Mutating a minibinder against a TetR family regulator

The site on this TetR family transcriptional regulator from Pseudomonadota posed a problem of mixed chemistry. Its helices presented leucine, valine and phenylalanine side chains, which favor burial, among arginines and acidic residues, which favor water or a polar partner. A binder had to accommodate both within a small area. All structures and binding outcomes described here were computed by a prediction model, and none was measured in a laboratory.

The target sequence was MTVALIERETAQLLADVERAGQGQTSHGRILDMVRASVAHQMRRPVLARLIDFEEKRLPLGDRDQRVADTIHAQLTGALQLSDAPRLADRELAAYDLLAIVHGMVDAAGERGELDAAALERRVMLAVAGYLNGASSA

The starting design, a helical binder of 80 residues, was SIMDLYEELLETMRKIPKFAHYYKFVKAEDFDDHTTEELLEILEIFESIFEEALEENPGDEDIERVLYLIRRLKRILRAQ

Here is the predicted structure of the unmutated complex.
């Protein structure tokens, strides 16, 4: 039962990330991926926190790596679009964005934040600041 | 009432220090914020946790009481 709940929630996140990858702009794809990550954590916050605790003890194999690899690929693709800033290392930037989004969303969940729109705005502020600072003239 | 059983469950869980970190975000006041399906999913996770805890600590009366309350709550919620 618990493993099935974890896999269902994982499949929902990955489906939303895949859907975001259909967007026409770099900004739109990234915004939709951030929204998916925030919704995954905050739509059902008590269940999400319990699932996070159970994941550590269950034989889920390489689930975390598969999720990270999928999101990284989608972020890398978003950074290839024409409205994306010029970056020296697009794949490394995608890893950094993944770390920023994951860390901020996880910490907000740990604090019990309930305002998804406010969290989305703060995450997008950090993402935009990173991309602006990382871009080459 | 079902709310009273949920409160007793949380109180009994607090007697088991190994699981104190779950108390930070699971409160009796949250009962009305959940659908029946969400409550059942939460209880399923707790049951899995405490079944493993009982295997590690056979005969622990607090763990046995927690599992009893979880199963009783699940029966009540499923009967709706």
């Amino acid at each position: 039962m618990t493993v099935a709940l974890i896999e269902r929630e994982t499949a929902q996140l990955l489906a939303d990330v895949e859907r975001a990858g259909q967007g026409q702009t770099s900004h739109g794809r990234i915004l939709d991926m951030v929204r998916a990550s925030v919704a995954h954590q905050m739509r059902r916050p008590v269940l999400a926190r319990l699932i996070d605790f159970e994941e550590k003890r269950l034989p889920l194999g390489d689930r975390d790596q598969r999720v990270a690899d999928t999101i990284h690929a989608q972020l890398t693709g978003a950074l290839q679009l024409s409205d994306a800033p010029r970056l020296a290392d697009r794949e490394l930037a995608a890893y950094d964005l993944l770390a920023i989004v994951h860390g901020m969303v996880d910490a907000a969940g740990e604090r019990g934040e309930l305002d998804a729109a406010a969290l989305e705005r703060r995450v997008m502020l950090a993402v935009a600041g990173y991309l602006n600072g990382a871009s080459s003239a | 009432s079902i709310m009273d059983l949920y409160e007793e469950l949380l109180e009994t869980m607090r007697k088991i220090p190994k699981f104190a970190h779950y108390y930070k975000f699971v409160k009796a006041e949250d009962f009305d914020d959940h659908t029946t399906e969400e409550l059942l999913e939460i209880l399923e996770i707790f049951e899995s946790i405490f079944e493993e805890a009982l295997e590690e600590n056979p005969g622990d009366e607090d763990i046995e009481r927690v599992l009893y309350l979880i199963r009783r709550l699940k029966r009540i919620l499923r009967a709706q």

In the starting model, the binder's fourth helix lay across the target's Leu5, Val46, Leu47 and Leu50, while its second helix reached the target's Phe53. Each mutant was compared with the parent sequence, meaning the best design up to that point.

Mutating isoleucine 42 to histidine gave a mutant that ranked worse. From the binder's fourth helix, Ile42 had rested against the target's Val46 and Leu50. The mutant could not be placed reliably, but a polar ring was plausibly a poor match for those hydrocarbon side chains.

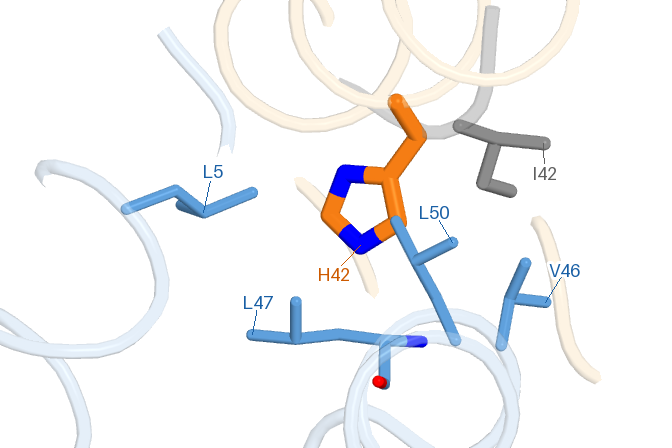
Isoleucine 42 to histidine near target Leu5, Val46, Leu47 and Leu50, with the old side chain gray, the new one orange and target residues blue. Here and below, any dashes link polar atoms that lie close in one sampled model; the text follows the consensus of the predictions, so the two can differ.

Glutamate 38 to tryptophan, in the same helix, was predicted to bind worse. The glutamate had lain against the target's Arg44. No trustworthy arrangement emerged with tryptophan, so any cost from added bulk or lost charge remained conjecture.

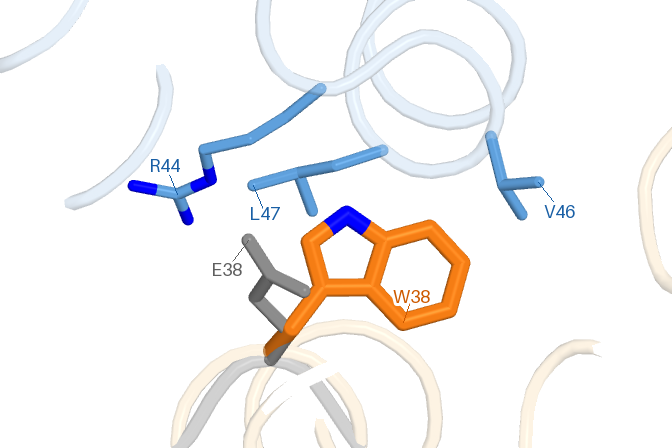
Glutamate 38 to tryptophan, overlaid on the earlier pose, with target Arg44, Val46 and Leu47.

With histidine 34 to phenylalanine, predicted affinity was far higher. This binder loop position had touched only the target's Val46, whereas phenylalanine also reached Arg44 and Leu47. A nonpolar ring probably suited these branched side chains and the arginine's hydrocarbon stem. The whole binder shifted too: its Lys18 and Phe19 met the target's Phe53, its Phe25 moved from target Arg49 to Arg111, and its Glu41 gave up a salt bridge to target Arg44. This mutant became the parent sequence.

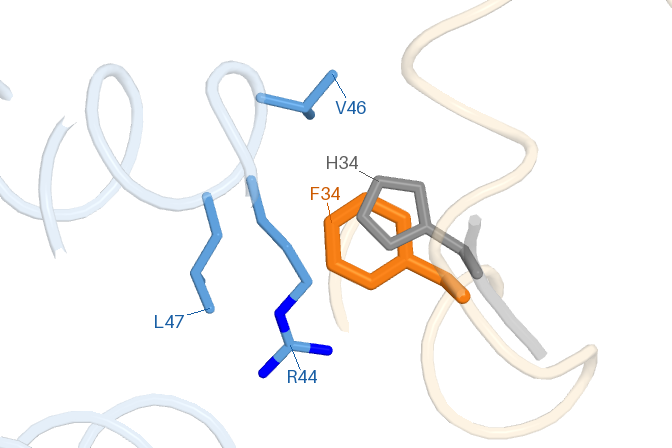
Histidine 34 to phenylalanine, with the old binder overlaid on the new pose, beside target Arg44, Val46 and Leu47.

Glutamate 38 to tyrosine scored below the new parent sequence. In that parent, Glu38 touched the target's Leu5 and formed salt bridges with its Arg8 and Arg44. Tyrosine instead leaned on target Arg44 and Leu47 and hydrogen bonded to the backbone of Val46 and Leu47. The binder moved, losing contacts from its Lys18, Asp30 and Phe31. The new interactions apparently did not repay the lost charge pairing and packing.

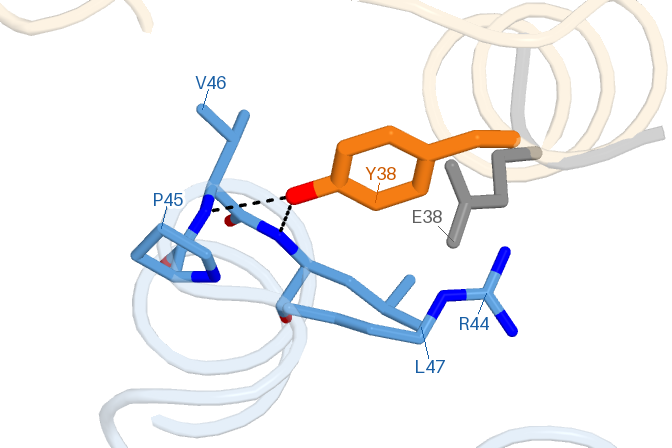
Glutamate 38 to tyrosine, with the old binder overlaid on the new pose, beside target Arg44, Pro45, Val46 and Leu47.

Glutamate 41 to isoleucine was predicted to bind far worse. One helical turn from position 38, this glutamate had packed against the target's Leu5, hydrogen bonded to its backbone and paired with target Arg8. Isoleucine merely grazed Leu5. A hydrocarbon side chain can provide neither polar interaction, which likely explained much of the drop.

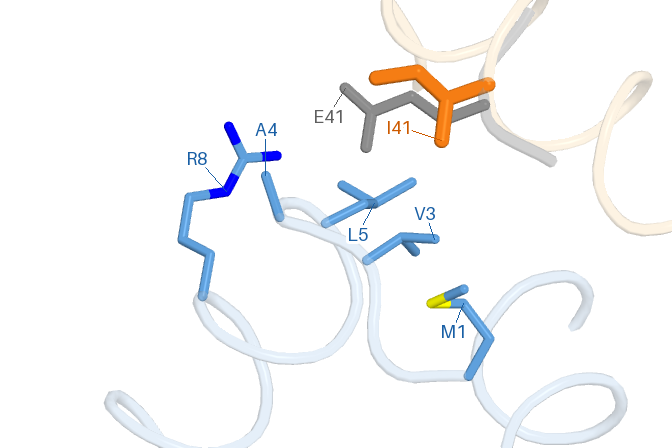
Glutamate 41 to isoleucine near target Val3, Ala4, Leu5 and Arg8.

Changing tyrosine 22 to phenylalanine left predicted affinity about the same. Either ring, projecting from the binder's second helix, lay against the target's Asp52 and Phe53, suggesting that the hydroxyl added little here. The parent sequence kept its tyrosine.

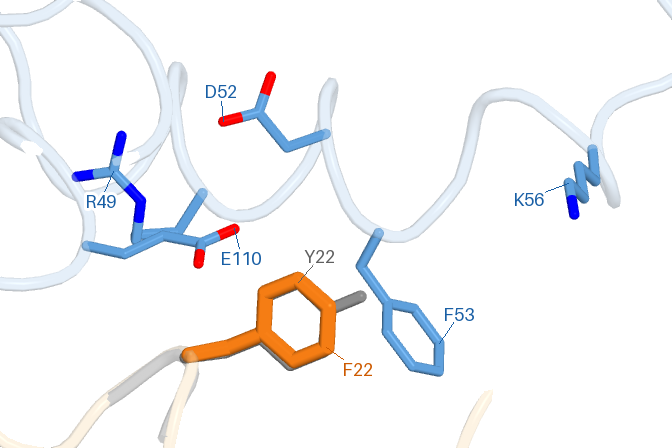
Tyrosine 22 to phenylalanine near target Arg49, Asp52, Phe53 and Lys56.

Glutamate 38 to tryptophan, now in the Phe34 background, ranked far worse. It removed the carboxylate that paired with the target's Arg8 and Arg44, and the model found no dependable placement for the binder. Together with the tyrosine result, this suggested that an acid suited the position better than a large ring.

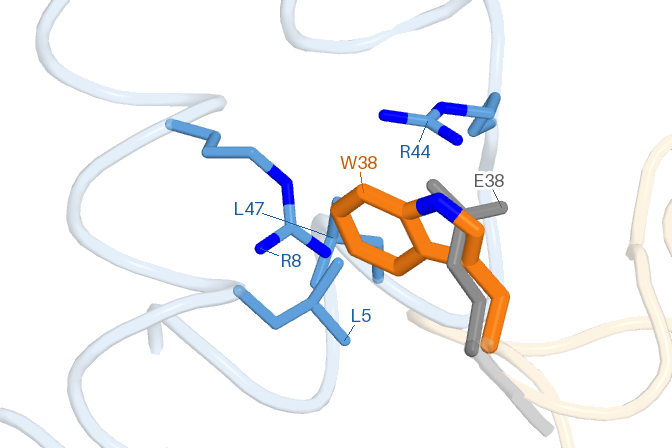
Glutamate 38 to tryptophan, overlaid on the earlier pose, with target Leu5, Arg8, Arg44 and Leu47.

Predicted affinity was lower for phenylalanine 25 to valine. Both side chains, in a binder loop, touched the target's Arg111 and Gly112. Valine may have covered less surface while offering no polar group in return. Farther away, the binder's Glu41 lost its salt bridge to target Arg8, so the cause need not have been local.

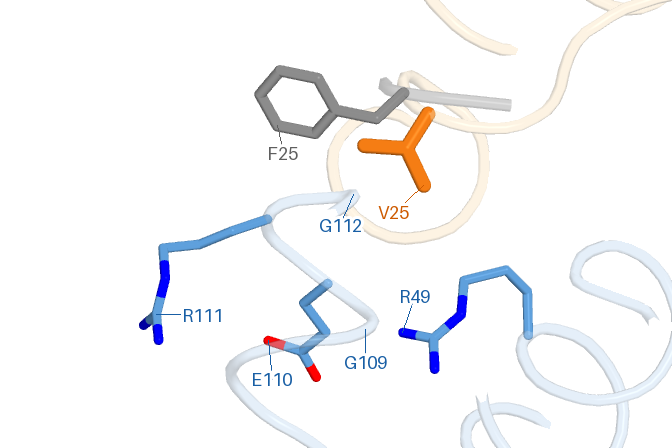
Phenylalanine 25 to valine near target Glu110, Arg111 and Gly112.

A double mutant, phenylalanine 34 to leucine with glutamate 52 to phenylalanine, scored below the parent sequence. Leucine retained the target's Arg44 and Val46 but no longer reached Leu47. In the binder's fourth helix, Phe52 found no lasting partner where glutamate had formed a salt bridge with target Arg57. Either loss could have been responsible.

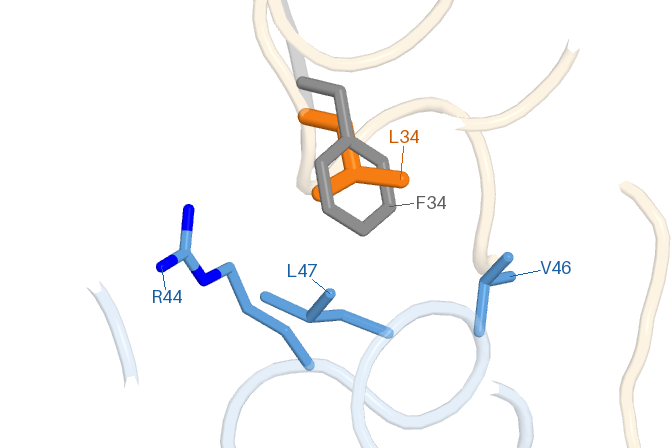
Phenylalanine 34 to leucine near target Arg44, Val46 and Leu47.

Phenylalanine 25 to asparagine was predicted to bind better. Asparagine stayed against the target's Arg111 and added hydrogen bonds to the backbone of Glu110 and Arg111. Where a helix ends, backbone groups are often left without partners, and an amide can satisfy them as phenylalanine and valine cannot. That plausibly outweighed the salt bridge lost between binder Glu38 and target Arg8. Asn25 was carried into the parent sequence.

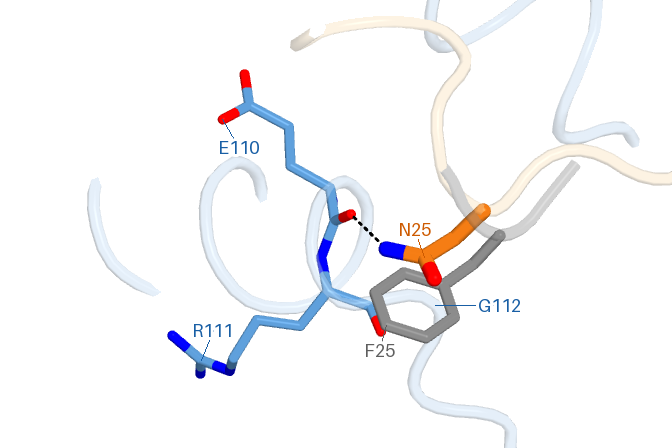
Phenylalanine 25 to asparagine near target Glu110, Arg111 and Gly112.

Aspartate 33 to glutamate ranked worse. Both acids, in the binder's third helix, lay against the target's Arg44, and the contacts did not explain the difference.

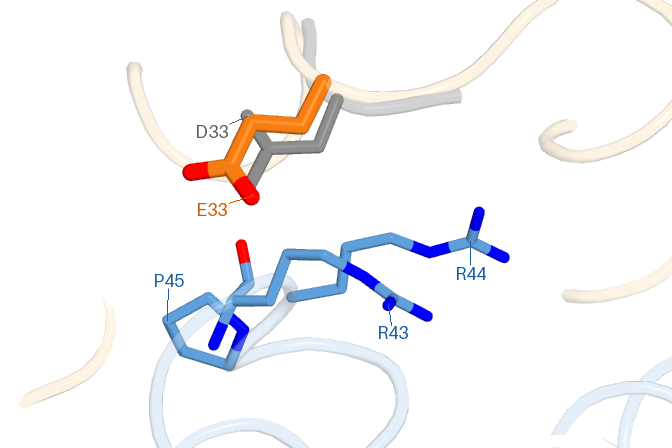
Aspartate 33 to glutamate near target Arg43, Arg44 and Pro45.

Isoleucine 49 to asparagine, combined with valine 66 to alanine, scored above the parent sequence. In the binder's fourth helix, asparagine preserved the isoleucine's contact with the target's Phe53 and added a hydrogen bond to Glu54. Binder Ile42 also gained contact with target Leu50. Position 66, in the fifth helix, had no steady target partner before or after. The hydrogen bond was an appealing explanation, although an indirect effect of alanine could not be excluded. Both mutations were carried forward.

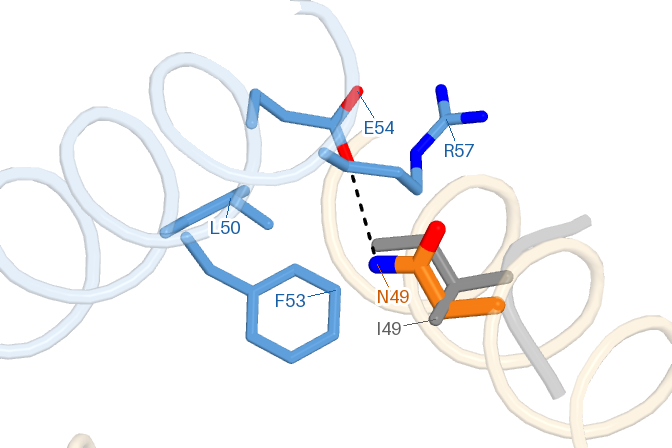
Isoleucine 49 to asparagine near target Leu50, Phe53, Glu54 and Arg57.

Asparagine 49 to valine made predicted affinity far lower. Valine still touched the target's Phe53 but could not hydrogen bond to Glu54. Because binder Ala66 was unchanged, this comparison supported the value of the amide itself, though valine's smaller reach and modest helix preference may also have counted.

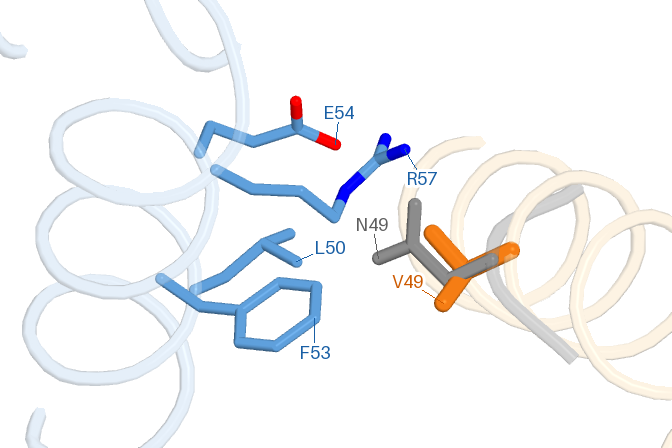
Asparagine 49 to valine near target Leu50, Phe53, Glu54 and Arg57.

The mutant carrying glutamate 41 to proline was predicted to bind worse. Proline touched only the target's Met1, giving up the hydrogen bond to the Leu5 backbone and the salt bridge to Arg8, and binder Ile42 lost contact with target Val46. Proline can distort a helix, but the loss of polar bonds, shared with isoleucine, was the simpler explanation.

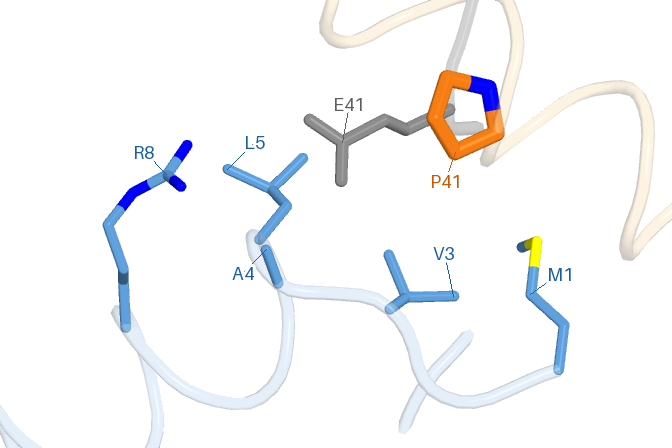
Glutamate 41 to proline near target Met1, Val3, Leu5 and Arg8.

Aspartate 33 to leucine ranked about level with the parent sequence and was not kept. Leucine lay against the target's Arg44 as aspartate had, while binder Ile42 lost contact with target Leu50. Since a neutral residue was tolerated and glutamate had fared worse, negative charge did not seem to govern this position.

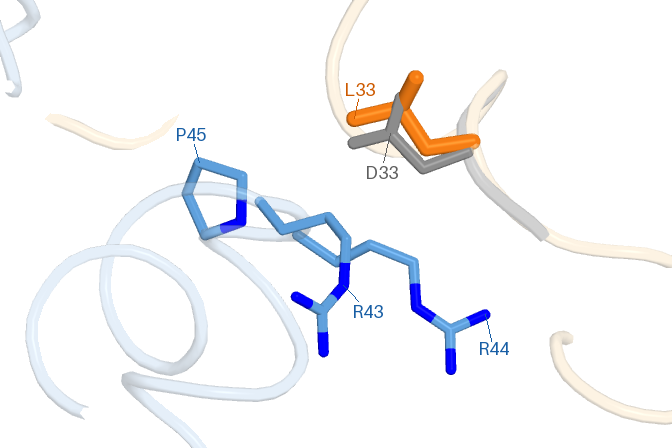
Aspartate 33 to leucine near target Arg43, Arg44 and Pro45.

Pairing tyrosine 23 to glutamine with phenylalanine 31 to tryptophan gave a mutant that scored far below the parent sequence. From the binder's second helix, Tyr23 had packed against the target's Arg49, which glutamine hardly reached. In the third helix, tryptophan kept the phenylalanine's contact with target Val46, but nearby binder Asp33 lost target Arg44. The missing ring and the extra bulk were both possible causes.

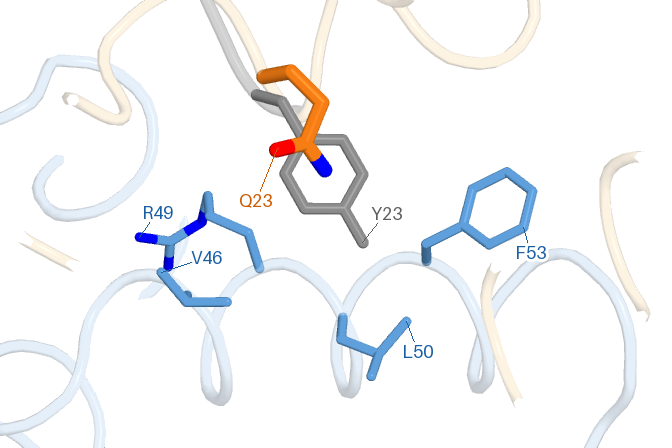
Tyrosine 23 to glutamine near target Val46, Arg49, Leu50 and Phe53.

For asparagine 25 to histidine with isoleucine 45 to methionine, predicted affinity was essentially unchanged. Histidine kept the hydrogen bond to the target's Arg111 backbone but not the one to Glu110. Methionine, in the binder's fourth helix, retained target Val3 and Leu50 and extended to Glu54. The mutations may have been individually neutral or may have offset each other, and neither was adopted.

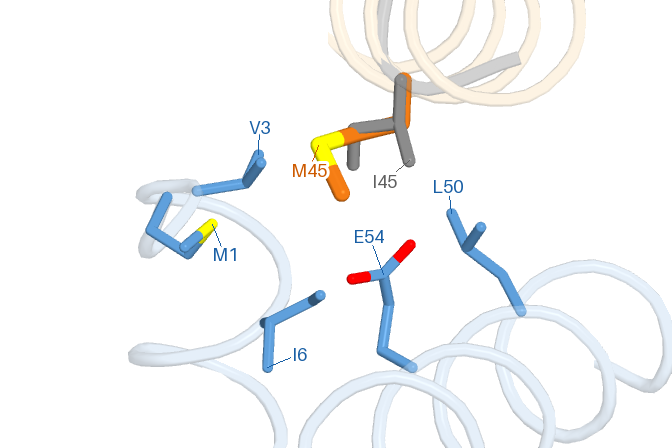
Isoleucine 45 to methionine near target Val3, Ile6, Leu50 and Glu54.

Phenylalanine 19 to glutamate, together with tyrosine 22 to phenylalanine, ranked far worse. Glu19 still touched the target's Phe53 but brought a negative charge close to its Glu54. Phe22 kept target Phe53 while losing Asp52 and Lys56, and binder Lys18 came away from Phe53. As the mutation at position 22 had been neutral alone, charge repulsion and the lost ring at 19 were the likelier causes, although that earlier comparison used a different parent sequence.

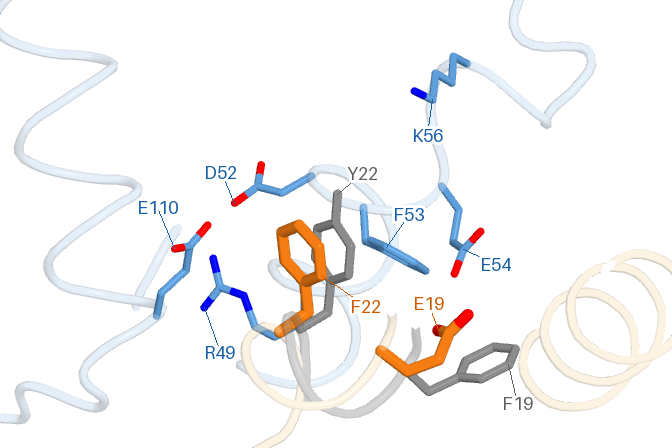
Phenylalanine 19 to glutamate and tyrosine 22 to phenylalanine near target Asp52, Phe53, Glu54 and Lys56.

Tyrosine 23 to methionine was predicted to bind far worse. The packing against the target's Arg49 disappeared, and methionine found no steady replacement. A flat aromatic ring can lie along an arginine and attract its positive charge, which neither methionine nor glutamine reproduces. The ring might also have helped support the binder's own fold.

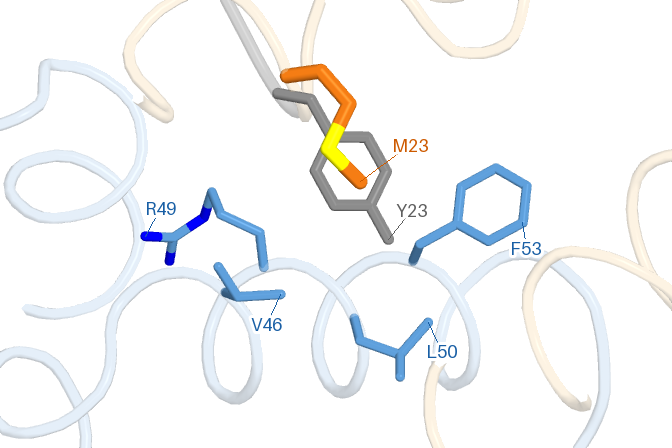
Tyrosine 23 to methionine near target Val46, Arg49, Leu50 and Phe53.

The best design overall carried histidine 34 to phenylalanine, phenylalanine 25 to asparagine, isoleucine 49 to asparagine and valine 66 to alanine. It ranked far better than the starting design, and its interface was modelled with confidence.

Its sequence was SIMDLYEELLETMRKIPKFAHYYKNVKAEDFDDFTTEELLEILEIFESNFEEALEENPGDEDIERALYLIRRLKRILRAQ

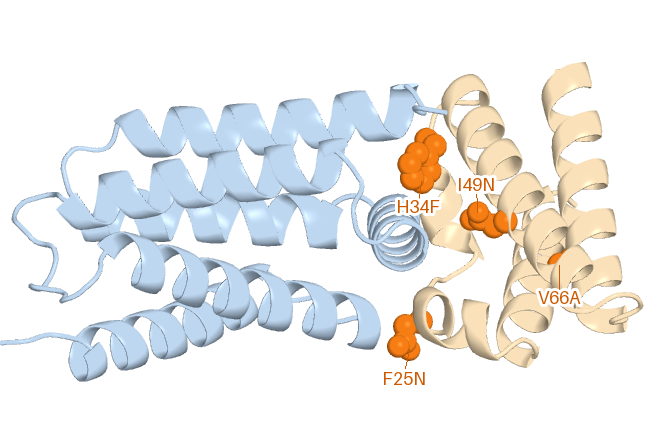
The final complex, with the target pale blue, the binder pale orange and side chains that differ from the start as orange spheres.

The predictions favored nonpolar side chains over the target's Val46, Leu47 and Leu50, notably the binder's Phe34 and Ile42, accompanied by Phe31, Ile45 and Phe46. They favored aromatic rings at binder positions 19 and 22 against target Phe53, and tyrosine at 23 against target Arg49. Around this center, they favored well-placed polar groups: binder Glu38 and Glu41 facing target Arg44 and Arg8, Asn25 meeting the backbone of target Glu110 and Arg111, and Asn49 bonding to target Glu54. Binder Glu52 also paired with target Arg57, though it was never mutated alone.

The choices to avoid, by the same predictions, were large rings at binder position 38, histidine at 42, glutamate at 33, loss of the ring at 23, nonpolar replacements at 25, 41 or 49, and probably an acid at 19 beside the target's Glu54.